# Substitutions in a minibinder against adenylate kinase

The target is adenylate kinase from Verrucomicrobiota: MKNRIVLLGPPATGKGTQAALLSATFGIPAASTGAMLREEKARGSAAGIEAAKWTDRGMLFPDDLALRVVWQWIDGRNRFILDGFPRTKGQAETFDTGLKDRGLDLDVVYFLDLPEEVIRERMCSRLTCTRCSAVYNETFHKVTAETPCPACGSPLARRADDTHEALDSRMAQYREHTLPVVEHYRATGLLKTIDARPGRDAIFQTLYRDISGTELPANSQEVRAALEALA

The starting binder is a helical design of 81 residues: SKREKRREALRKLRELWREAEEGKADPRSKKEMRKLIEALFRLYGVDPEDQRATIDYFEESNPGDWAQVLFIVAQLLRRNR

Here is the predicted structure of the unmutated complex.
């Protein structure tokens, strides 16, 4: 059973969705850096309050402050899923040392791998409901910007940051910052590469198997037995 | 009793799921299943923050895919027994 997990990957891999599903399934706390910041600010921690000053001005906060927010969030936890942290090789090296100093180690770093052309196709095909925030793929869900949201009937829209120009910038930052973190964890032997071309369900099945050491129940009989045992 | 309400809600959920697997589901079956899942989360005291991804997964699923999402539901309920 893996208990201390990092998720890395480019846009369009559904990394945040996987973190949330794993958290729901295994009871392991999961957060992105942004979510950690919001939680630590609400808790009133020193790192959370300081970091909020940067984000209130729309600024990226320094790497050392990001680490302090993460340490405050991890305090008292020996199980966690980190979504999109570490962000740089320097953060990764410092984080690994700090874990050892705390008597902890990461169990695994998952890299959700997706070719750039597939990333672009998924991001450019994405439509989001303006009311309920449901996300659709034009090709897969067979919708257009003129289609009412299948869930609530409200208009669908393309996000401003899903343009080709915005994607070029996001991909450059991914190559510059995320890929060196991936190579760091590959060199330490912690990295597992996950093919992100399959949909959400297949990725979750793969992660579930590697984390738990058992297959996700795929047949109705196993799931019915799990539900009956609750009664 | 609370135990009896839990058992009844689980029975209804299994019955509705079985009908869906047999191809007898209609558009209202999904709304009913969602209501049963939400009722079970209330009966077991599942924190709303812990359930959001699972509810979203269910809303994006078709009846043929319900085995996986219902397994996740079972895990949430078990931790809150």
């Amino acid at each position: 059973m893996k208990n201390r997990i990092v998720l890395l990957g480019p846009p369009a891999t559904g990394k945040g969705t996987q973190a949330a599903l794993l958290s729901a399934t295994f009871g392991i706390p999961a957060a992105s850096t942004g979510a950690m910041l919001r939680e630590e600010k609400a808790r009133g921690s020193a790192a959370g309050i300081e970091a909020a000053k940067w984000t209130d001005r729309g600024m990226l906060f320094p790497d050392d402050l990001a680490l302090r927010v993460v340490w405050q969030w991890i305090d008292g936890r020996n199980r966690f899923i980190l979504d999109g942290f570490p962000r740089t090789k320097g953060q990764a090296e410092t984080f690994d040392t700090g874990l050892k100093d705390r008597g902890l180690d990461l169990d695994v770093v998952y890299f959700l791998d997706l070719p750039e052309e597939v990333i672009r196709e998924r991001m450019c095909s994405r439509l989001t409901c303006t009311r309920c925030s449901a996300v659709y793929n034009e090709t897969f869900h067979k919708v257009t910007a003129e289609t009412p949201c299948p869930a609530c009937g409200s208009p669908l829209a393309r996000r401003a940051d899903d343009t080709h120009e915005a994607l070029d910038s996001r991909m450059a930052q991914y190559r510059e910052h995320t890929l060196p973190v991936v190579e760091h964890y590959r060199a330490t032997g912690l990295l597992k590469t996950i093919d992100a071309r399959p949909g959400r369900d297949a990725i979750f099945q793969t992660l579930y198997r590697d984390i738990s050491g058992t297959e996700l129940p795929a047949n109705s009989q196993e799931v019915r037995a799990a539900l009956e045992a609750l009664a | 009793s609370k135990r009896e309400k839990r058992r009844e809600a689980l029975r209804k959920l299994r019955e509705l799921w079985r009908e869906a697997e047999e191809g007898k589901a209609d558009p209202r079956s999904k709304k009913e299943m969602r209501k049963l899942i939400e009722a079970l989360f209330r009966l077991y005291g599942v924190d709303p923050e812990d359930q959001r991804a699972t509810i979203d997964y269910f809303e994006e699923s078709n009846p043929g895919d319900w085995a996986q999402v219902l397994f996740i539901v079972a895990q949430l309920l078990r931790r809150n027994r």

The site joins target residues Ala20 to Gly27 with the stretch from Arg200 to Ala231. The binder's helix 4 crosses the middle, over target Phe204, Tyr208, Leu216 and Val223. Helix 1 follows the target's last helix, while helix 3 approaches target Ala20, Leu21, Arg200 and Asp201.

Every structure and outcome here comes from computation, and none from an assay. Each mutant carries substitutions in the binder and is compared with the baseline, the best design so far.

## The edges of the interface

If aspartate 65 to glutamine were the only difference from the baseline, would binding remain the same?

Prediction: No, it would increase. Asp65, on helix 4, puts a negative charge near target Asp201, whereas the neutral glutamine forms a hydrogen bond with it. Relief of that repulsion probably explains the gain, and this mutant becomes the baseline.

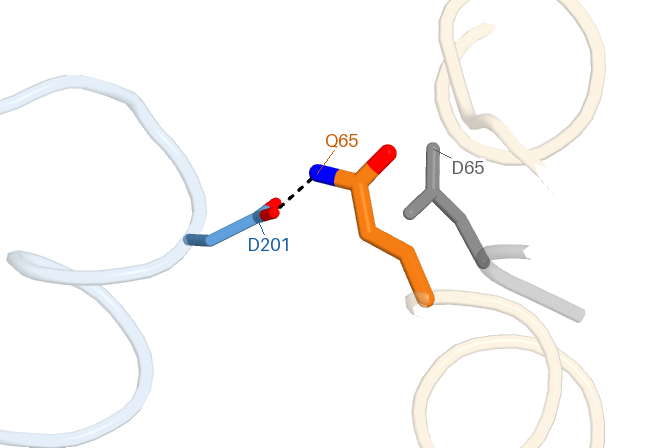
Aspartate 65 to glutamine beside target Asp201, with the old side chain in gray, the new one in orange and the target residue in blue. Dashes in these pictures mark polar contacts in a single prediction; the text follows the consensus of the predictions, so the two can differ.

Does arginine 7 to lysine make the binder stick better?

Prediction: No, binding stays roughly where it was. Either side chain reaches from helix 1 to rest against target Ala231. Both are long and positively charged, so the exchange seems to alter little, and Arg7 stays.

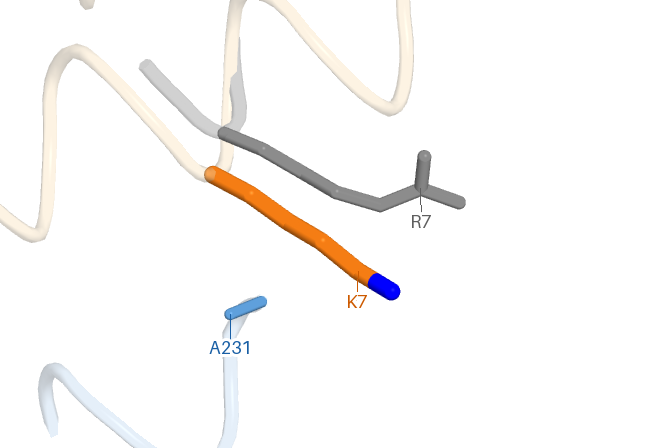
Arginine 7 to lysine beside target Ala231.

In which direction does arginine 81 to phenylalanine push binding?

Prediction: Nowhere; it stays about level. The binder's last residue gives up a hydrogen bond to the backbone of target Ala229, and the new ring only grazes target Leu230. Binder Glu60 also loses its packing against target Arg200. Neither loss appears to matter much, and the baseline is unchanged.

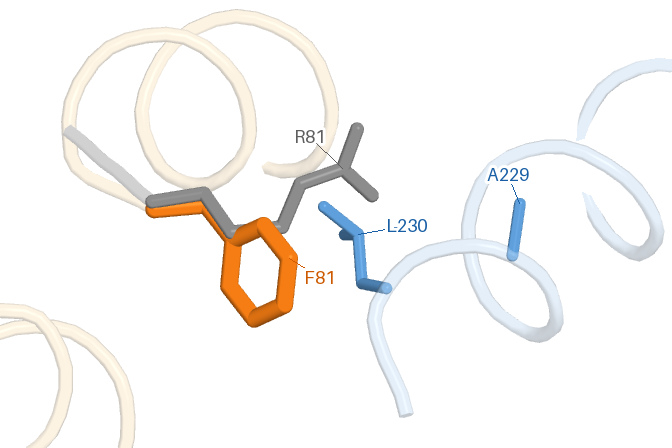
Arginine 81 to phenylalanine with target Ala229 and Leu230.

Is the glutamine 65 to arginine mutant likely to gain or lose affinity?

Prediction: Likely neither; affinity probably holds. Arginine forms a salt bridge with target Asp201 in place of the hydrogen bond, and binder Gln68 picks up contact with target Ala218. Since a positive residue does no better than a neutral one, the useful step at this position seems to be removing the negative charge. Gln65 stays.

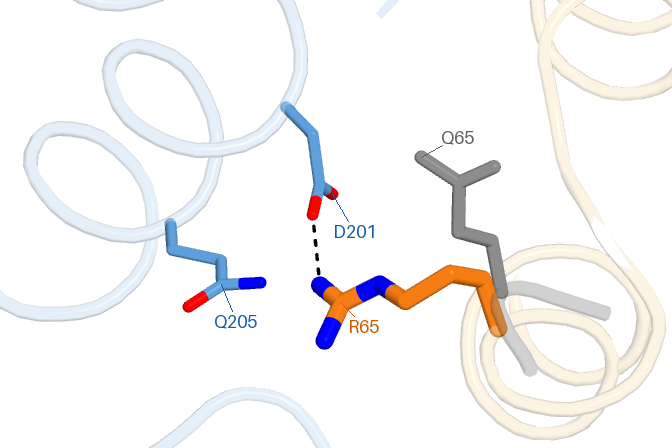
Glutamine 65 to arginine with target Asp201 and Gln205.

If glutamate 21 to glutamine were the only change, would binding remain the same?

Prediction: Yes, about the same. Glu21, on helix 1, makes a hydrogen bond to target Ser220 and a salt bridge to target Arg224. Glutamine hydrogen-bonds to both, which suggests that a polar group with this reach is enough even without the charge. The baseline keeps Glu21.

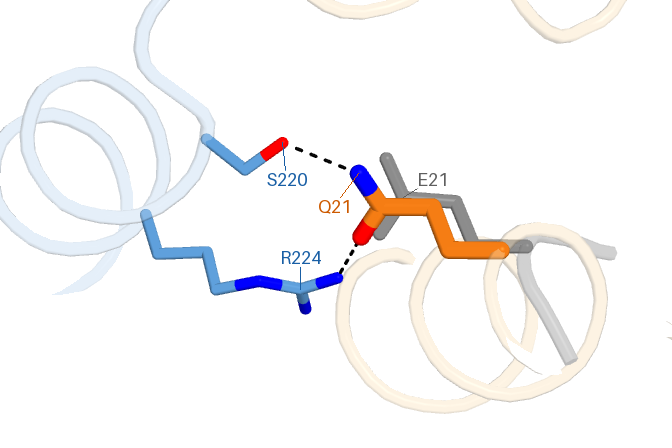
Glutamate 21 to glutamine with target Ser220 and Arg224.

## Helix 4 and its neighbours

Does binding improve on combining arginine 18 to isoleucine, glutamate 21 to aspartate, tyrosine 57 to isoleucine and isoleucine 72 to glycine?

Prediction: No, it becomes far worse. In the baseline, Arg18 lies near the like charge of target Arg224, which Glu21 pairs with. Tyr57 covers target Leu21, Arg200 and Asp201, and Ile72 meets target Phe204. The mutant cannot be placed reliably on the target, so its contacts are unknown. Glycine may both remove packing and destabilize helix 4, but no single substitution can be blamed, and all are dropped.

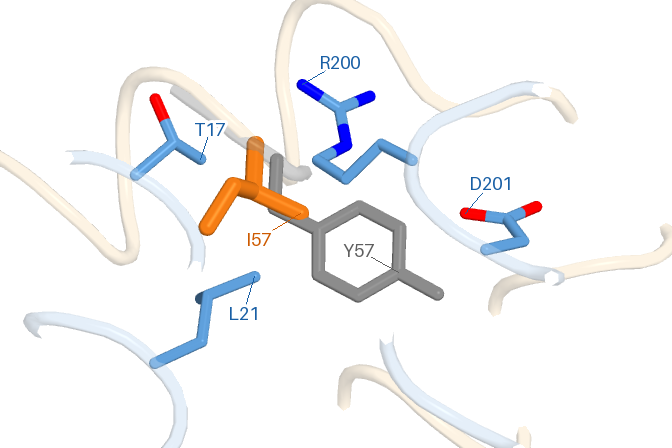
Tyrosine 57 to isoleucine, with the mutant laid onto the earlier design's pose, near target Thr17, Leu21, Arg200 and Asp201.

Which way does glutamine 68 to tyrosine move binding?

Prediction: Neither way to speak of. Gln68, on helix 4, hydrogen-bonds to target Gln205 and touches Leu216. Tyrosine loses the bond but spreads across target Gln205, Leu216, Pro217 and Ala218. The wider contact may simply offset the lost bond, and the substitution is not kept.

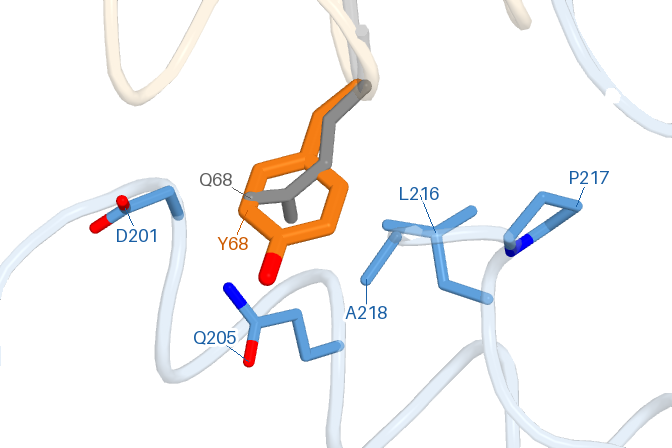
Glutamine 68 to tyrosine with target Asp201, Gln205, Leu216, Pro217 and Ala218.

Should the alanine 67 to arginine mutant gain or lose affinity?

Prediction: It is likely to gain. From helix 4, alanine reaches only target Ala218. Arginine lies along target Ala218, Asn219, Ser220 and Val223 and donates a hydrogen bond to the backbone of Pro217. Loops often leave backbone carbonyls available, which may be why a long donor suits this spot. Although binder Trp17 loses contact with target Leu227, the mutant becomes the baseline.

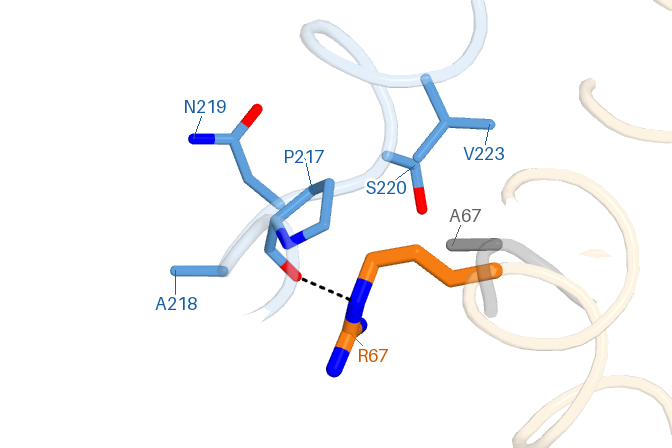
Alanine 67 to arginine with target Pro217, Ala218, Asn219, Ser220 and Val223.

With leucine 70 to alanine as the only difference, would binding remain the same?

Prediction: No, it would fall sharply. Both residues only skim target Val223 and Leu227, so direct contacts do not explain the drop. Elsewhere, binder Trp17 regains target Leu227 while binder Leu10 loses it, and binder Gln65 and Gln68 each lose an interaction with target Asp201. Leu70 may brace helix 4 within the binder's fold, and it stays.

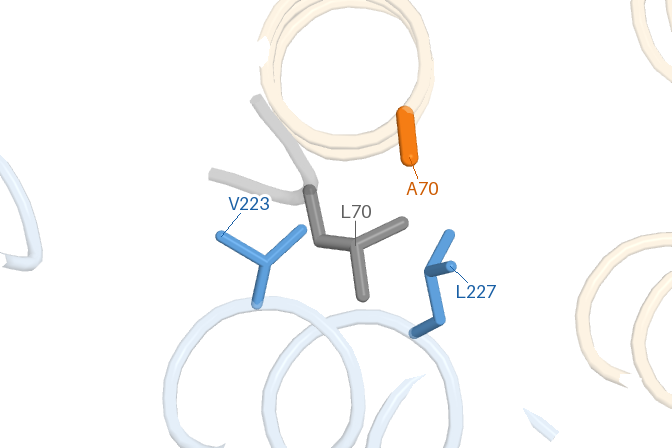
Leucine 70 to alanine with target Val223 and Leu227.

Does phenylalanine 71 to isoleucine help the binder stick?

Prediction: No, it makes binding far worse. Phe71 sits among target Tyr208, Leu216, Pro217 and Val223, and the shorter isoleucine no longer reaches Tyr208. Neighbouring binder residues also lose packing against target Asp201 and Phe204, though Arg67 adds a hydrogen bond to the backbone of target Ala218. This hydrophobic patch appears to need the ring's size and shape, so Phe71 stays.

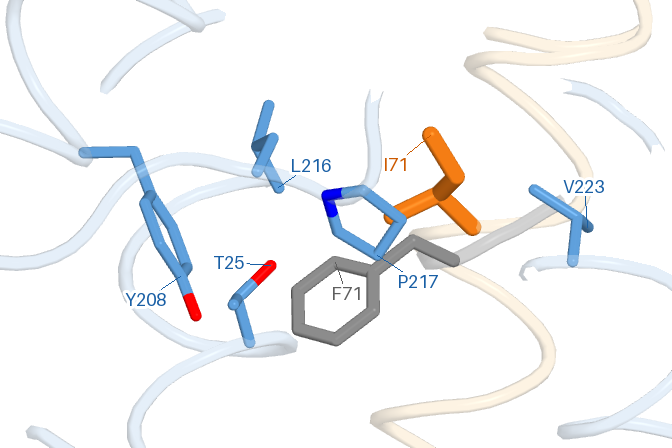
Phenylalanine 71 to isoleucine with target Thr25, Tyr208, Leu216, Pro217 and Val223.

## Across helices 1, 3 and 4

In which direction do leucine 10 to isoleucine, arginine 14 to valine, tyrosine 57 to alanine and glutamine 68 to leucine together push binding?

Prediction: Upward. Ile10 keeps target Leu227, Leu230 and Ala231 and adds Glu228. Val14 touches target Arg224, Leu227 and Glu228 as arginine does, but brings no positive charge near Arg224. Leu68 gives up hydrogen bonds to target Asp201 and Gln205 while staying against Asp201, Phe204 and Leu216, a largely nonpolar surface that may suit it.

Ala57 loses the tyrosine's side-chain contacts, but its backbone now hydrogen-bonds to target Arg200, as does binder Ser61. Binder Ile72 gains target Ala24, while Gln65 loses packing against target Asp201 and Arg79 loses a bond to the backbone of target Ser23. The credit cannot be divided, and all four substitutions enter the baseline.

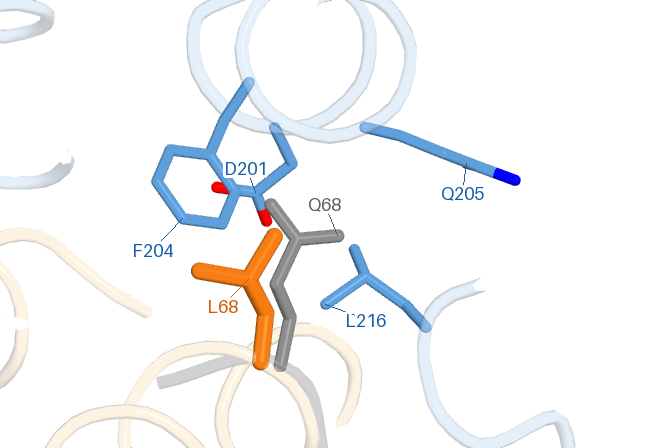
Glutamine 68 to leucine with target Asp201, Phe204, Gln205 and Leu216.

Is affinity likely to rise or fall with valine 14 to isoleucine, alanine 53 to serine, isoleucine 72 to alanine and valine 73 to isoleucine?

Prediction: Likely neither. Ile14 keeps valine's partners, Ser53 eases away from target Ala20, and Ile73 loses an already faint contact with target Leu227. Ala72 loses target Phe204 and only brushes Leu21, Ala24 and Thr25. The salt bridge from Glu60 to target Arg200 also goes. Gains may compensate, including Trp17 against target Leu227 and a hydrogen bond from the Gln65 backbone to target Arg200. The baseline is unchanged.

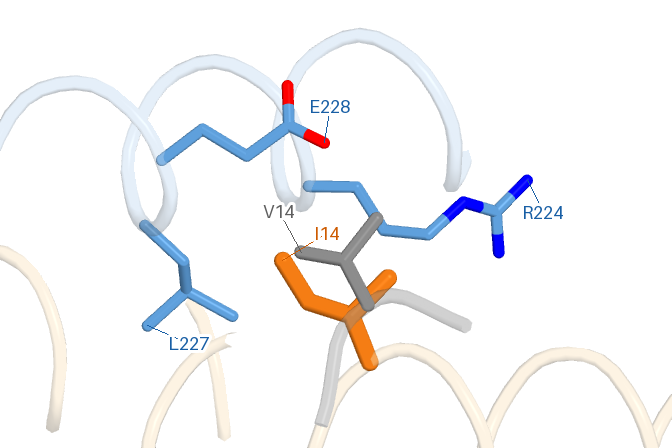
Valine 14 to isoleucine with target Arg224, Leu227 and Glu228.

Would binding remain the same after arginine 52 to methionine, serine 61 to glutamine, leucine 77 to methionine and arginine 79 to methionine?

Prediction: No, it would decrease greatly. Position 52 has no stable target contact either way, and Met77 meets target Leu230 as leucine does. Met79, however, cannot make arginine's hydrogen bonds to the backbone of target Ala24 and Thr25, and the bonds from positions 57 and 61 to target Arg200 disappear. These polar losses plausibly outweigh new packing elsewhere against target Leu21, Ala24 and Leu230. None of the substitutions is kept.

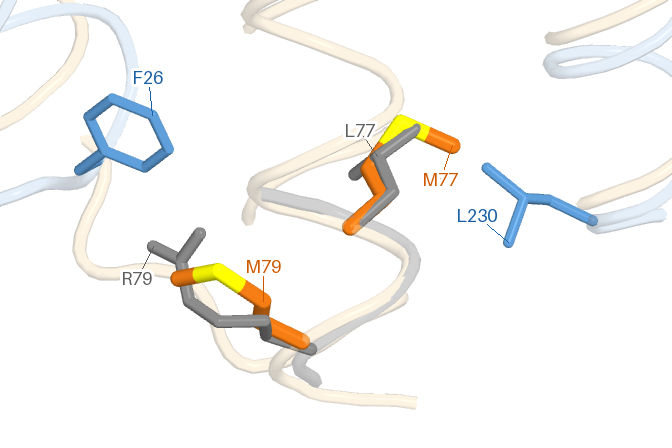
Arginine 79 to methionine and leucine 77 to methionine, with the old binder laid onto the new pose, near target Phe26 and Leu230.

Does leucine 76 to alanine make the binder hold on better?

Prediction: No, binding stays roughly where it was. Leu76, on helix 4, rests against target Ala24, which alanine scarcely reaches. Val14 also loses target Glu228, and Ala53 loses target Ala20. These contacts seem to contribute little, and the baseline keeps Leu76.

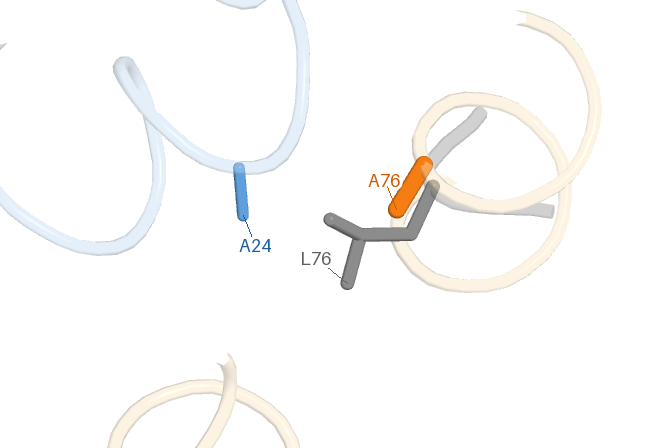
Leucine 76 to alanine beside target Ala24.

Where does binding go with valine 14 to histidine, arginine 18 to glutamine, glutamate 21 to tyrosine and threonine 54 to isoleucine?

Prediction: Downward. His14 adds hydrogen bonds to target Glu228 and the Arg224 backbone, Gln18 replaces a like charge near target Arg224 with a hydrogen bond, and Ile54 settles against target Ala24. But Tyr21 loses both the hydrogen bond to target Ser220 and the salt bridge to Arg224, and binder Ala53 leaves target Ala20. The loss at position 21, or the cost of taking a polar His14 out of water, may outweigh the new bonds. The baseline stands.

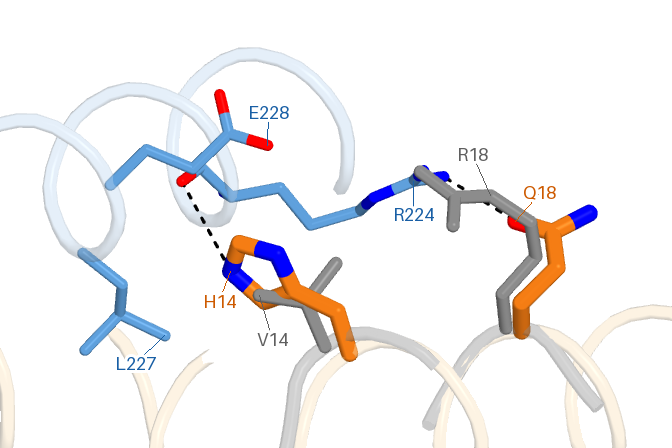
Valine 14 to histidine and arginine 18 to glutamine with target Arg224, Leu227 and Glu228.

Is a mutant with glutamate 60 to leucine, arginine 67 to isoleucine, leucine 68 to phenylalanine and arginine 79 to valine likely to gain or lose affinity?

Prediction: It is likely to lose a great deal. Target Arg200 loses its salt bridge with position 60 and its hydrogen bonds with binder Ala57 and Ser61. Ile67 keeps arginine's packing partners but not the bond to target Pro217, and Phe68 retains only target Leu216. Val79 touches target Ala20 instead of bonding to the backbone of Ala24 and Thr25. Stripping away these polar anchors probably contributes, though the effects cannot be separated, and the mutant is dropped.

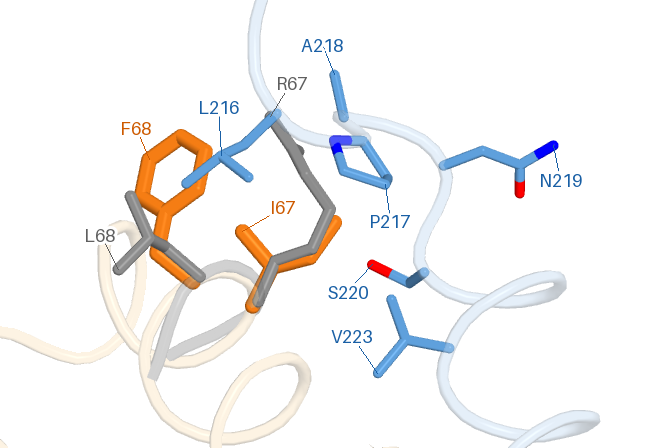
Arginine 67 to isoleucine and leucine 68 to phenylalanine, with the old binder laid onto the new pose, near target Leu216 through Ser220 and Val223.

## The whole interface

The best design carries leucine 10 to isoleucine, arginine 14 to valine, tyrosine 57 to alanine, aspartate 65 to glutamine, alanine 67 to arginine and glutamine 68 to leucine. Its interface is modelled with confidence, and it is predicted to bind far better than the starting binder.

Its sequence is: SKREKRREAIRKLVELWREAEEGKADPRSKKEMRKLIEALFRLYGVDPEDQRATIDAFEESNPGQWRLVLFIVAQLLRRNR

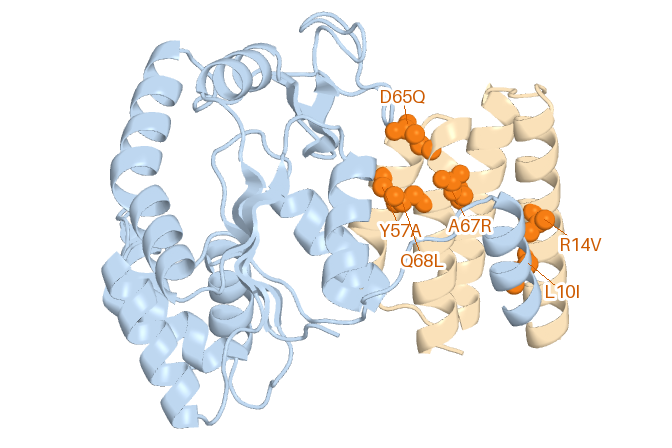
The whole final complex, with the target in pale blue, the binder in pale orange and the side chains that differ from the start as orange spheres.

What does this target want from a binder?

The predictions favor a hydrophobic centre on helix 4, with Phe71 reaching target Tyr208 and Leu70 apparently supporting the fold. Next to them, they favor a long hydrogen-bond donor, Arg67, along the target loop at Pro217. Position 65 does equally well as glutamine or arginine, and since Gln65 has no steady contact in the best design, its merit is probably the absence of negative charge. Nonpolar Ile10, Val14 and Leu68 with a small Ala57 are favored as a group.

Around that centre, the predictions favor polar partners: glutamate or glutamine at 21 for target Ser220 and Arg224, Arg79 for the backbone of target Ala24 and Thr25, and Ser61 with the Ala57 backbone for target Arg200. The evidence for 57, 61 and 79 comes only from combined substitutions. Positions 7, 76 and 81 tolerate the replacements tried.

The predictions argue against an acid near target Asp201, smaller side chains at 70 or 71, and wholesale replacement of the polar anchors with nonpolar residues. Extra contacts alone are a poor guide, since several mutants add them without any predicted gain.